# Fitting a nanobody to a NIPSNAP protein, one side chain at a time

This site on an actinomycete NIPSNAP family protein poses a mixed chemical problem. Its helices and strands set greasy side chains close to arginines and glutamates, so a binder has to cover nonpolar surface without stranding a charge. The structures and effects below come from a structural model and are plausible but untested.

Target: MLYEVREYMVIPGRLSTVIELFNEVTLGLFAKHEMDLVHIGRTWIGQESLNELVYTMRFNDLAEMESKWTAFLQDPEWIAAITAKEADGPLYQSIRRRLLDPGPFDVKAG

Starting nanobody: QVQLVESGGGLVQPGRSLRLSCAASGYILSDFFTAWYRQAPGKQRELVASIGFLGTTNYADSVKGRFTISRDNGKNTVYLQMNSLKPEDTAVYYCNVENLGYWGQGTQVTVSS

Modelled complex:
Amino acid sequence: MLYEVREYMVIPGRLSTVIELFNEVTLGLFAKHEMDLVHIGRTWIGQESLNELVYTMRFNDLAEMESKWTAFLQDPEWIAAITAKEADGPLYQSIRRRLLDPGPFDVKAG
Amino acid sequence: QVQLVESGGGLVQPGRSLRLSCAASGYILSDFFTAWYRQAPGKQRELVASIGFLGTTNYADSVKGRFTISRDNGKNTVYLQMNSLKPEDTAVYYCNVENLGYWGQGTQVTVSS
Repeated sequence: MLYEVREYMVIPGRLSTVIELFNEVTLGLFAKHEMDLVHIGRTWIGQESLNELVYTMRFNDLAEMESKWTAFLQDPEWIAAITAKEADGPLYQSIRRRLLDPGPFDVKAG
Repeated sequence: QVQLVESGGGLVQPGRSLRLSCAASGYILSDFFTAWYRQAPGKQRELVASIGFLGTTNYADSVKGRFTISRDNGKNTVYLQMNSLKPEDTAVYYCNVENLGYWGQGTQVTVSS
């Protein structure tokens, strides 16, 4: 089991468009492709506050993560949506990604 | 700012080879999915080849066995080696990271006798 954290730094003025993209399309496609979204939020306090969104996905292993992202990125609904949302320019200044192994920590599920 | 720059296109005879390059700034390409797409006049943009962050590659049936996608992490660059080129491979070729950002102008590949 592993967690993928994605940090999307949004180009100023484009945050509302990014929120629309996620709510109208991206979240539904995560569900369609059985991608387990753990949490999503807009950075409220921090260096990139109010201009960054952060979300975490959970996967059983690296092969599942790559396979499901491949299917998502090839989905015609995704391609159409991102093409439309970026018709007037890119949405993101940068994207950072990290993988977390939940071991060696003994976090007890409540 | 994030930028992707395609290069390496040109006019070649059928059966020849070209190597396209996609250089990135602002992304670490090994962290993401990168793909080559192509678009001929009057046609929809189609996926040609992709490389995942584990290095797993995928190819459109029309290019399988002839094209090879690869990544040089040290140069933060993705390549498309195109062998045995055919007139139907004529198109503008684009690289893109996870379908994000500007698609740019691409690089023209023309295969003609």

Numbering runs sequentially along each chain, with no antibody scheme. Every swap was made in the nanobody and judged against the baseline, the best design up to that point.

## CDR2 and CDR3 against the helices and arginines

F53Q, in CDR2, left predicted affinity about unchanged. Phe53 had rested against target Met65, Glu66 and Arg97, and glutamine kept only the backbone hydrogen bond to Glu66. New backbone bonds from binder Gly55 and Thr56 to Glu66, and a salt bridge from binder Asp31 to Arg97, may have compensated. The baseline kept Phe53.

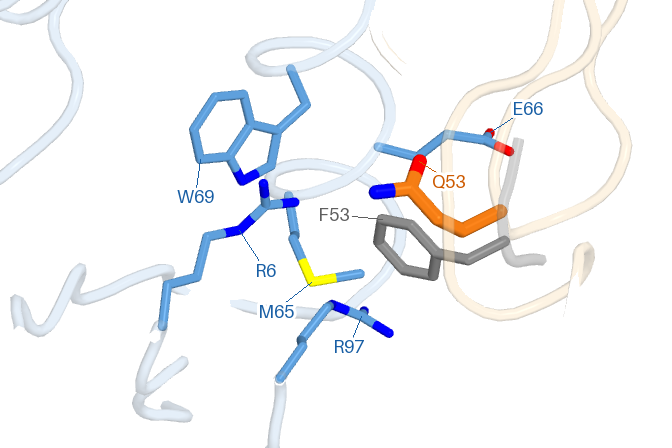
F53Q near target Met65, Glu66 and Arg97, with the old side chain gray, the new one orange and target residues blue. Throughout, dashed lines are the polar contacts of just the one model drawn; the description keeps to bonds found in a majority of the models.

E98I, in CDR3, had a strongly negative predicted effect. Glu98 had formed a salt bridge with target Arg6 and touched Leu73, whereas the mutant could not be placed reliably. Isoleucine probably left Arg6 without a charge partner.

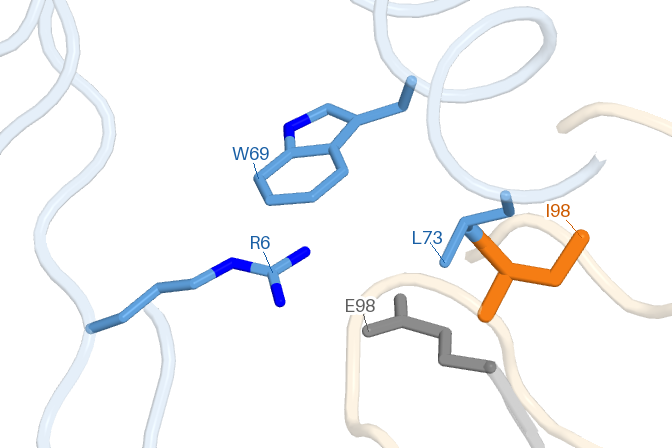
E98I near target Arg6, Trp69 and Leu73.

With F53V, predicted affinity decreased. Like glutamine, valine kept the backbone bond to target Glu66 and lost the ring's packing, but the extra polar contacts to Glu66 and Arg97 did not appear. Binder Phe33 also left target Thr70. New contacts from binder Gln44 and Asn58 apparently did not make up the difference.

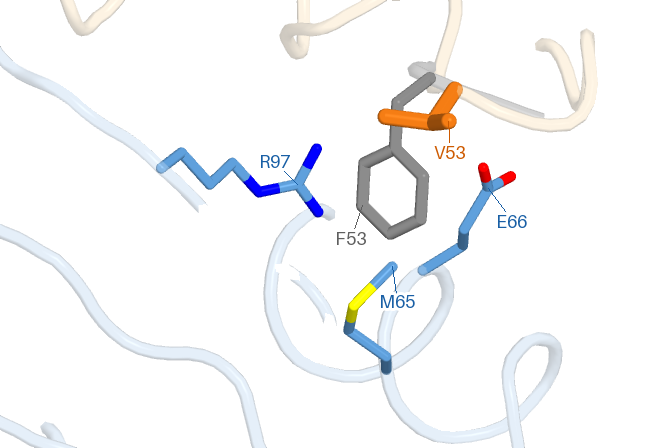
F53V beside target Met65, Glu66 and Arg97.

E98R was expected to hurt, and the model found no convincing arrangement for it. The swap put a positive charge where glutamate had paired with target Arg6. Both replacements suggested a need for the acid, although repulsion alone would not explain why isoleucine fared worse.

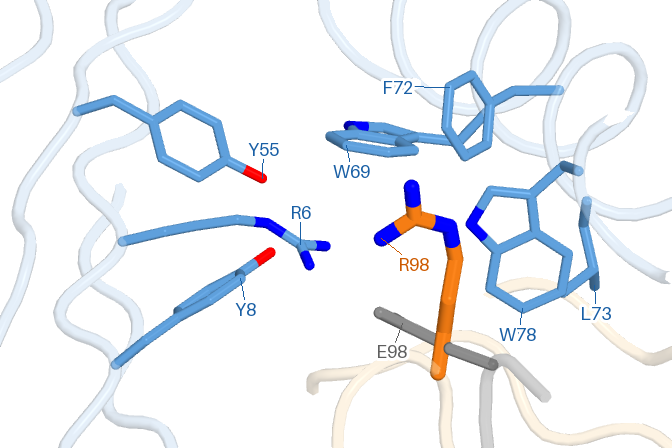
E98R among target Arg6, Tyr8, Trp69 and Leu73.

G101R, also in CDR3, lowered predicted affinity. Gly101 had hydrogen-bonded through its backbone to target Glu86. Arginine could in principle pair with that acid, but the mutant's position on the target was uncertain, so the loop may have needed glycine's small size or flexibility. The starting design remained the baseline.

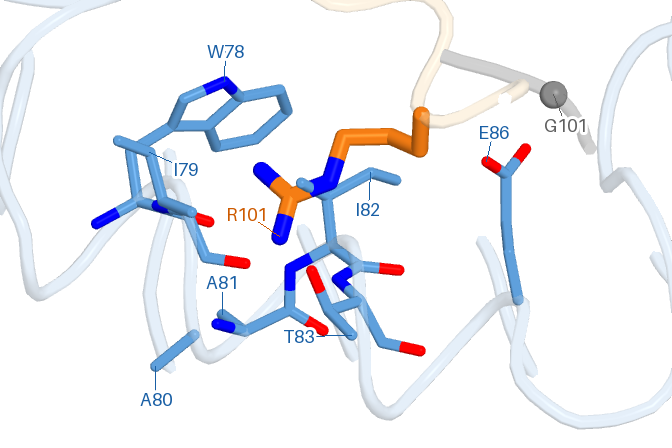
G101R laid onto the earlier design's pose, near target Ile82, Thr83 and Glu86.

## The strand around Ile95 and the helix around Glu66

F32M, in CDR1, made little predicted difference and was not kept. Phe32 had lain against target Ile95 and Arg97, while methionine only grazed Arg97. Binder Glu98 left Leu73 but gained a salt bridge to Arg97, binder Phe53 reached Leu62, and binder Trp103 bonded to Glu86. These adjustments perhaps covered the loss.

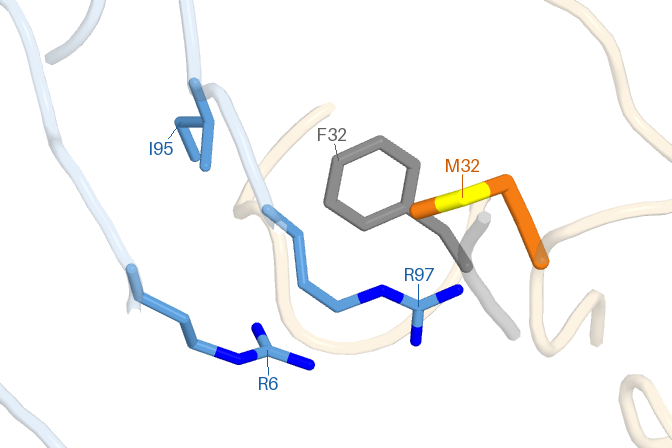
F32M near target Arg6, Ile95 and Arg97.

For G52T, in CDR2, the predicted effect was positive. Glycine had hardly reached target Glu66, but threonine both pressed against it and hydrogen-bonded to it. A short side chain with a hydroxyl suits a nearby carboxylate, and this seemed to outweigh the loss of the backbone bonds from binder Phe53 and Leu54 to Glu66. G52T entered the baseline.

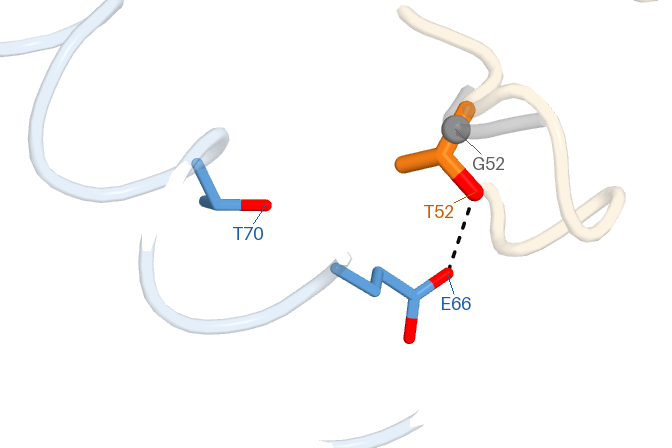
G52T with target Glu66 and Thr70.

Predicted affinity fell with L54F, in the same loop. Leu54 had contacted target Leu62 and Glu66, and phenylalanine added Met65. However, binder Phe53 lost Glu66, binder Val2 lost Ser94 and binder Leu100 lost Tyr92, even as CDR3 gained other contacts. The larger ring may have shifted the whole fit.

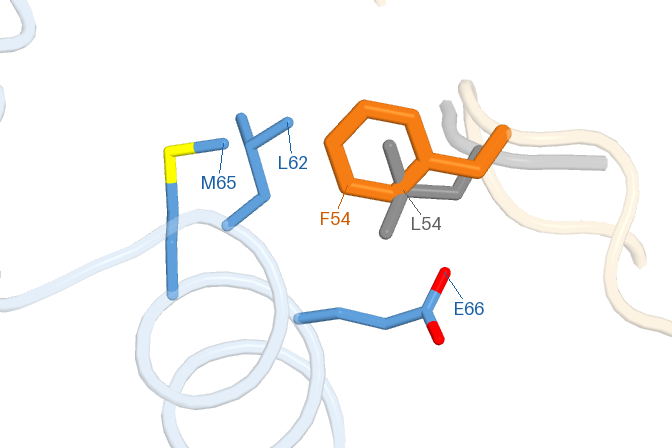
L54F against target Leu62, Met65 and Glu66.

F32Y was expected to hurt badly. In this baseline, Phe32 touched target Arg6, Ile95 and Arg97. Tyrosine hydrogen-bonded to the Ile95 backbone but retained packing only with Arg97, and binder Asp31 lost its packing against Arg97. Binder Leu100 picked up Ile95, yet accommodating the hydroxyl apparently cost more than the new contacts returned.

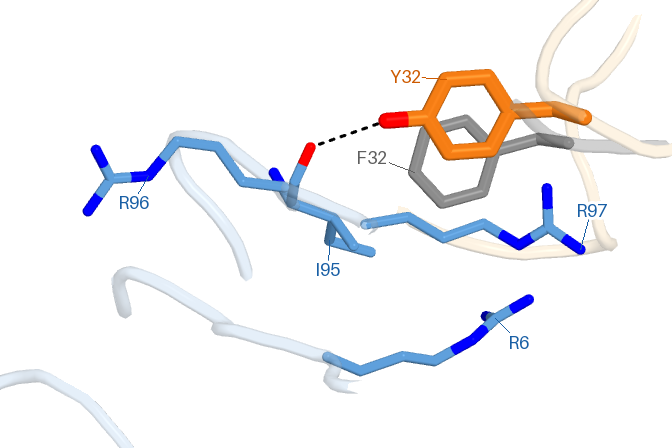
F32Y near target Arg6, Ile95 and Arg97.

F32N also brought a large drop in predicted affinity, with no dependable binding geometry. Small, polar asparagine was unlikely to replace a ring lying among target Ile95 and the arginine side chains. Since methionine had been tolerated, the position seemed to favor a sizeable side chain without a polar tip.

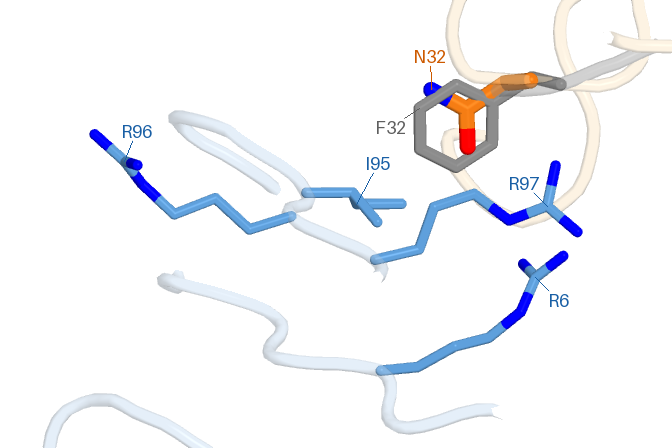
F32N beside target Arg6, Ile95 and Arg97.

The predicted effect of L54K was strongly negative. Lysine touched target Leu62 and Glu66 just as leucine had, so the contacts did not explain the drop. No salt bridge to Glu66 formed, and an unpaired charge beside Leu62 may have been costly. Leu54 stayed.

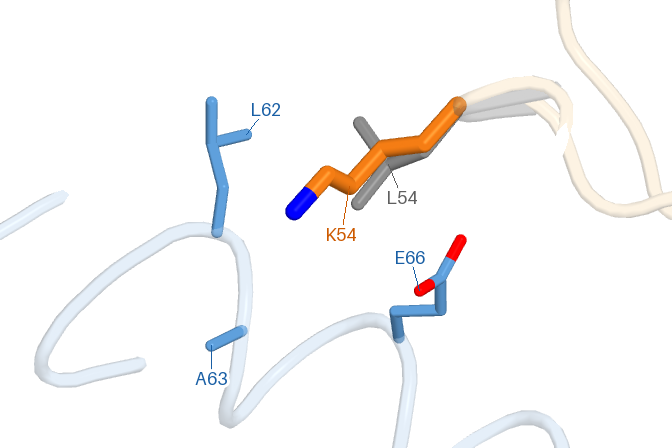
L54K near target Leu62, Ala63 and Glu66.

## CDR1 and the contact with Glu86

G26L, in CDR1, was predicted to be roughly neutral. Glycine had brushed target Ser94 and Ile95, leucine brushed Gln93 and Ser94, and binder Val2 lost its Ser94 contact. The added bulk seemingly found nothing to fill, and the baseline kept glycine.

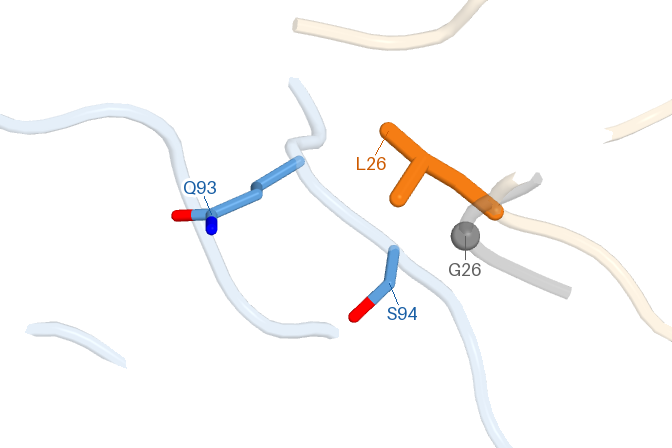
G26L beside target Gln93 and Ser94.

Predicted affinity also held steady with F33I, which was not adopted. Phe33, in CDR1, had covered target Trp69, Thr70 and Leu73, and isoleucine kept all but Thr70. A nonaromatic hydrophobe appeared adequate for this patch of helix.

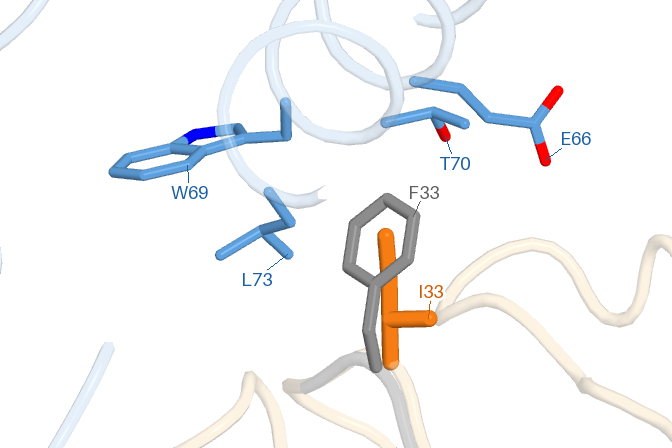
F33I near target Trp69, Thr70 and Leu73.

G101D decreased predicted affinity. Aspartate preserved the backbone bond to target Glu86 and added side-chain contact, but brought two negative charges together. Binder Val2 also lost target Ser94. Repulsion probably contributed, though with arginine also unfavorable, this position may simply have been ill-suited to a charged side chain of either sign.

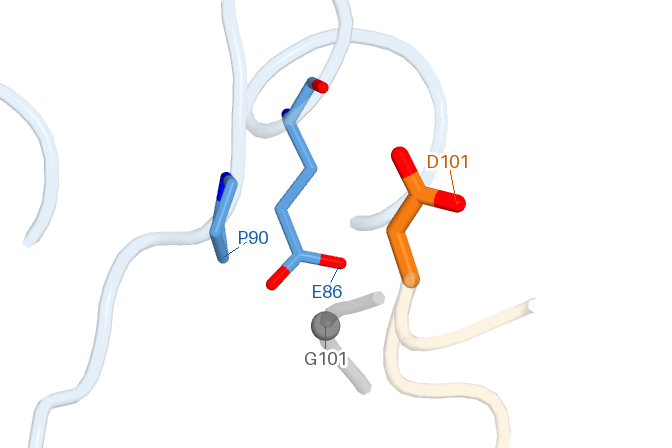
G101D with target Glu86 and Pro90.

D31N, in CDR1, was expected to hurt a great deal. Asparagine kept the backbone bond to target Arg97 but lost aspartate's packing against it, and binder Phe33 lost target Trp69. Because the two side chains are so close in shape, the likely cause was losing a negative charge near Arg97, even though this baseline showed no salt bridge there.

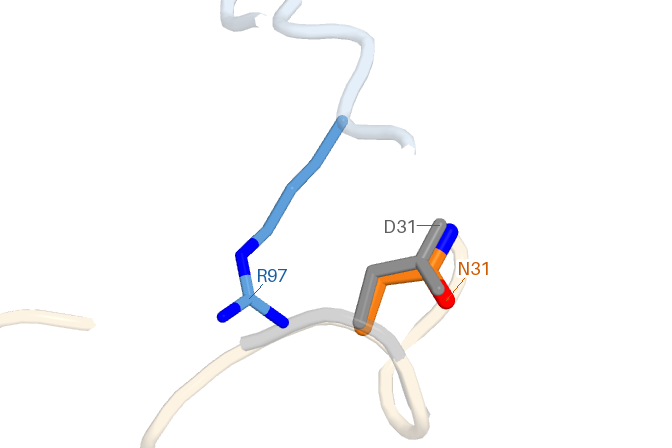
D31N next to target Arg97.

## The helical face around Ile82 and Leu73

L100R, in CDR3, increased predicted affinity. Leucine had nestled against target Trp78, Ile82 and Tyr92. Arginine kept only Ile82 and sat near the like-charged Arg6, so its own contacts did not explain the gain. Elsewhere, binder Val2 gained contact with Pro90 and a backbone-to-backbone bond with Tyr92, while binder Phe53 took over Trp69 from Phe33, which also lost Thr70. Better seating of the nanobody's N-terminus may have been responsible. The baseline became G52T/L100R.

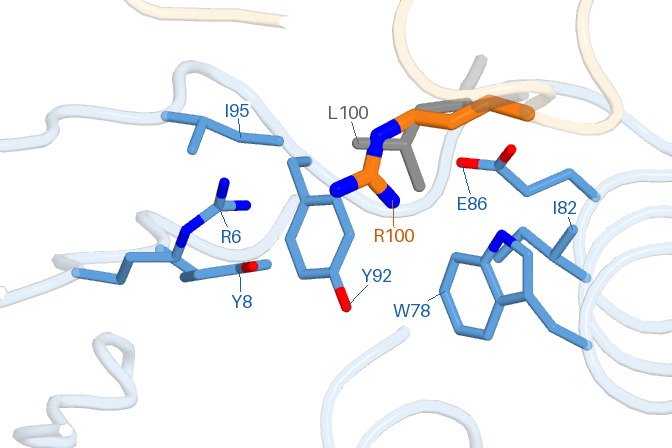
L100R among target Arg6, Trp78, Ile82, Glu86 and Tyr92.

F33W was expected to help, and it joined the baseline. By then Phe33 touched only target Leu73, as did tryptophan, and the swap cost binder Phe53 its Trp69 contact. The broader ring may have covered Leu73 more fully, but the contacts offered no clear explanation.

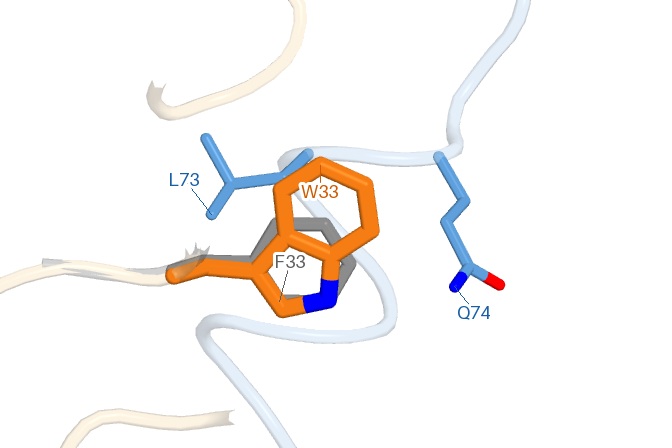
F33W near target Leu73 and Gln74.

## Other positions in CDR1 and CDR2

I28N, in CDR1, had no appreciable predicted effect and was left out. Neither isoleucine nor asparagine made lasting contact with the target, which probably explained why the change in polarity mattered so little.

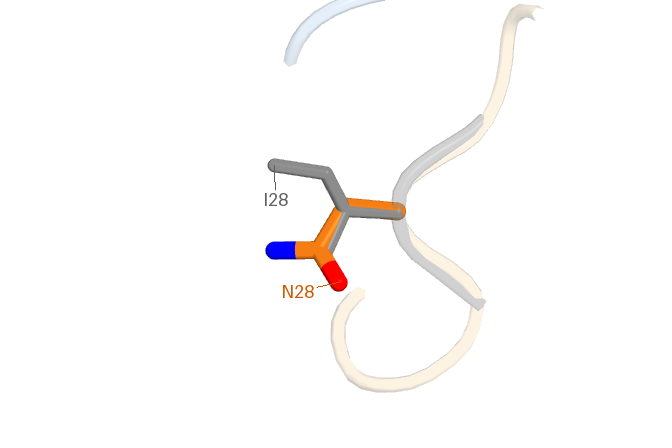
I28N, with no target residue close enough to be drawn.

With T57K, in CDR2, predicted affinity stayed about level. Neither side chain engaged the target consistently, so the new charge presumably had nothing to pair with. The baseline retained Thr57.

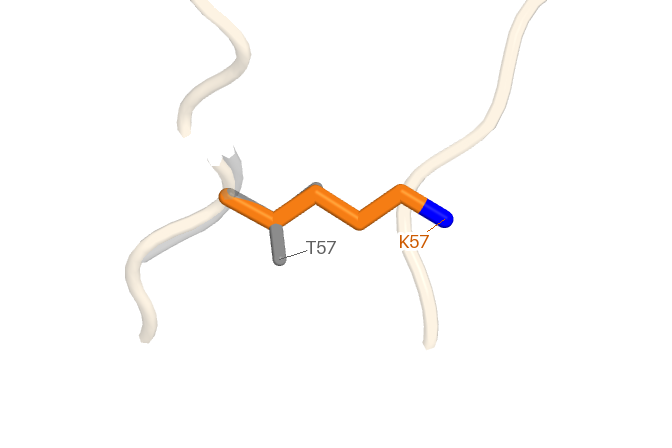
T57K, with no target residue near enough to show.

## The whole interface

The best design was F33W/G52T/L100R. Its predicted affinity was far above that of the starting nanobody, and its interface was modelled with confidence.

Final nanobody: QVQLVESGGGLVQPGRSLRLSCAASGYILSDFWTAWYRQAPGKQRELVASITFLGTTNYADSVKGRFTISRDNGKNTVYLQMNSLKPEDTAVYYCNVENRGYWGQGTQVTVSS

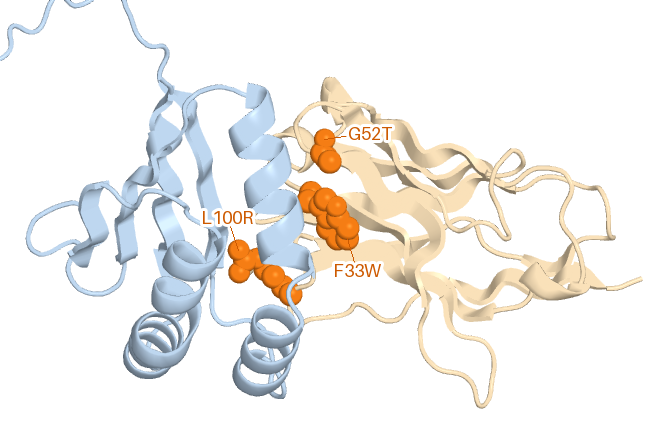
The final complex, with the target pale blue, the binder pale orange and the side chains that differ from the start as orange spheres.

The predictions favored acids at binder positions 31 and 98, facing target Arg97 and Arg6, with a sizeable nonpolar side chain at 32 against those arginines and Ile95. Around target Glu66, they favored hydrogen-bonding threonine at binder position 52 and leucine at 54. Phenylalanine suited 53, although glutamine was tolerated. Target Leu73 was best served by a large hydrophobe, tryptophan, at binder position 33. In CDR3, glycine was preferred at 101, bonding through its backbone to target Glu86, and arginine at 100, possibly for indirect reasons.

The changes to avoid, by these predictions, were removing either acid, a polar tip at 32, valine at 53, extra bulk or charge at 54, and either charge at 101. The swaps at 26, 28 and 57, where the binder's side chains had little or no reach to the target, offered no predicted gain.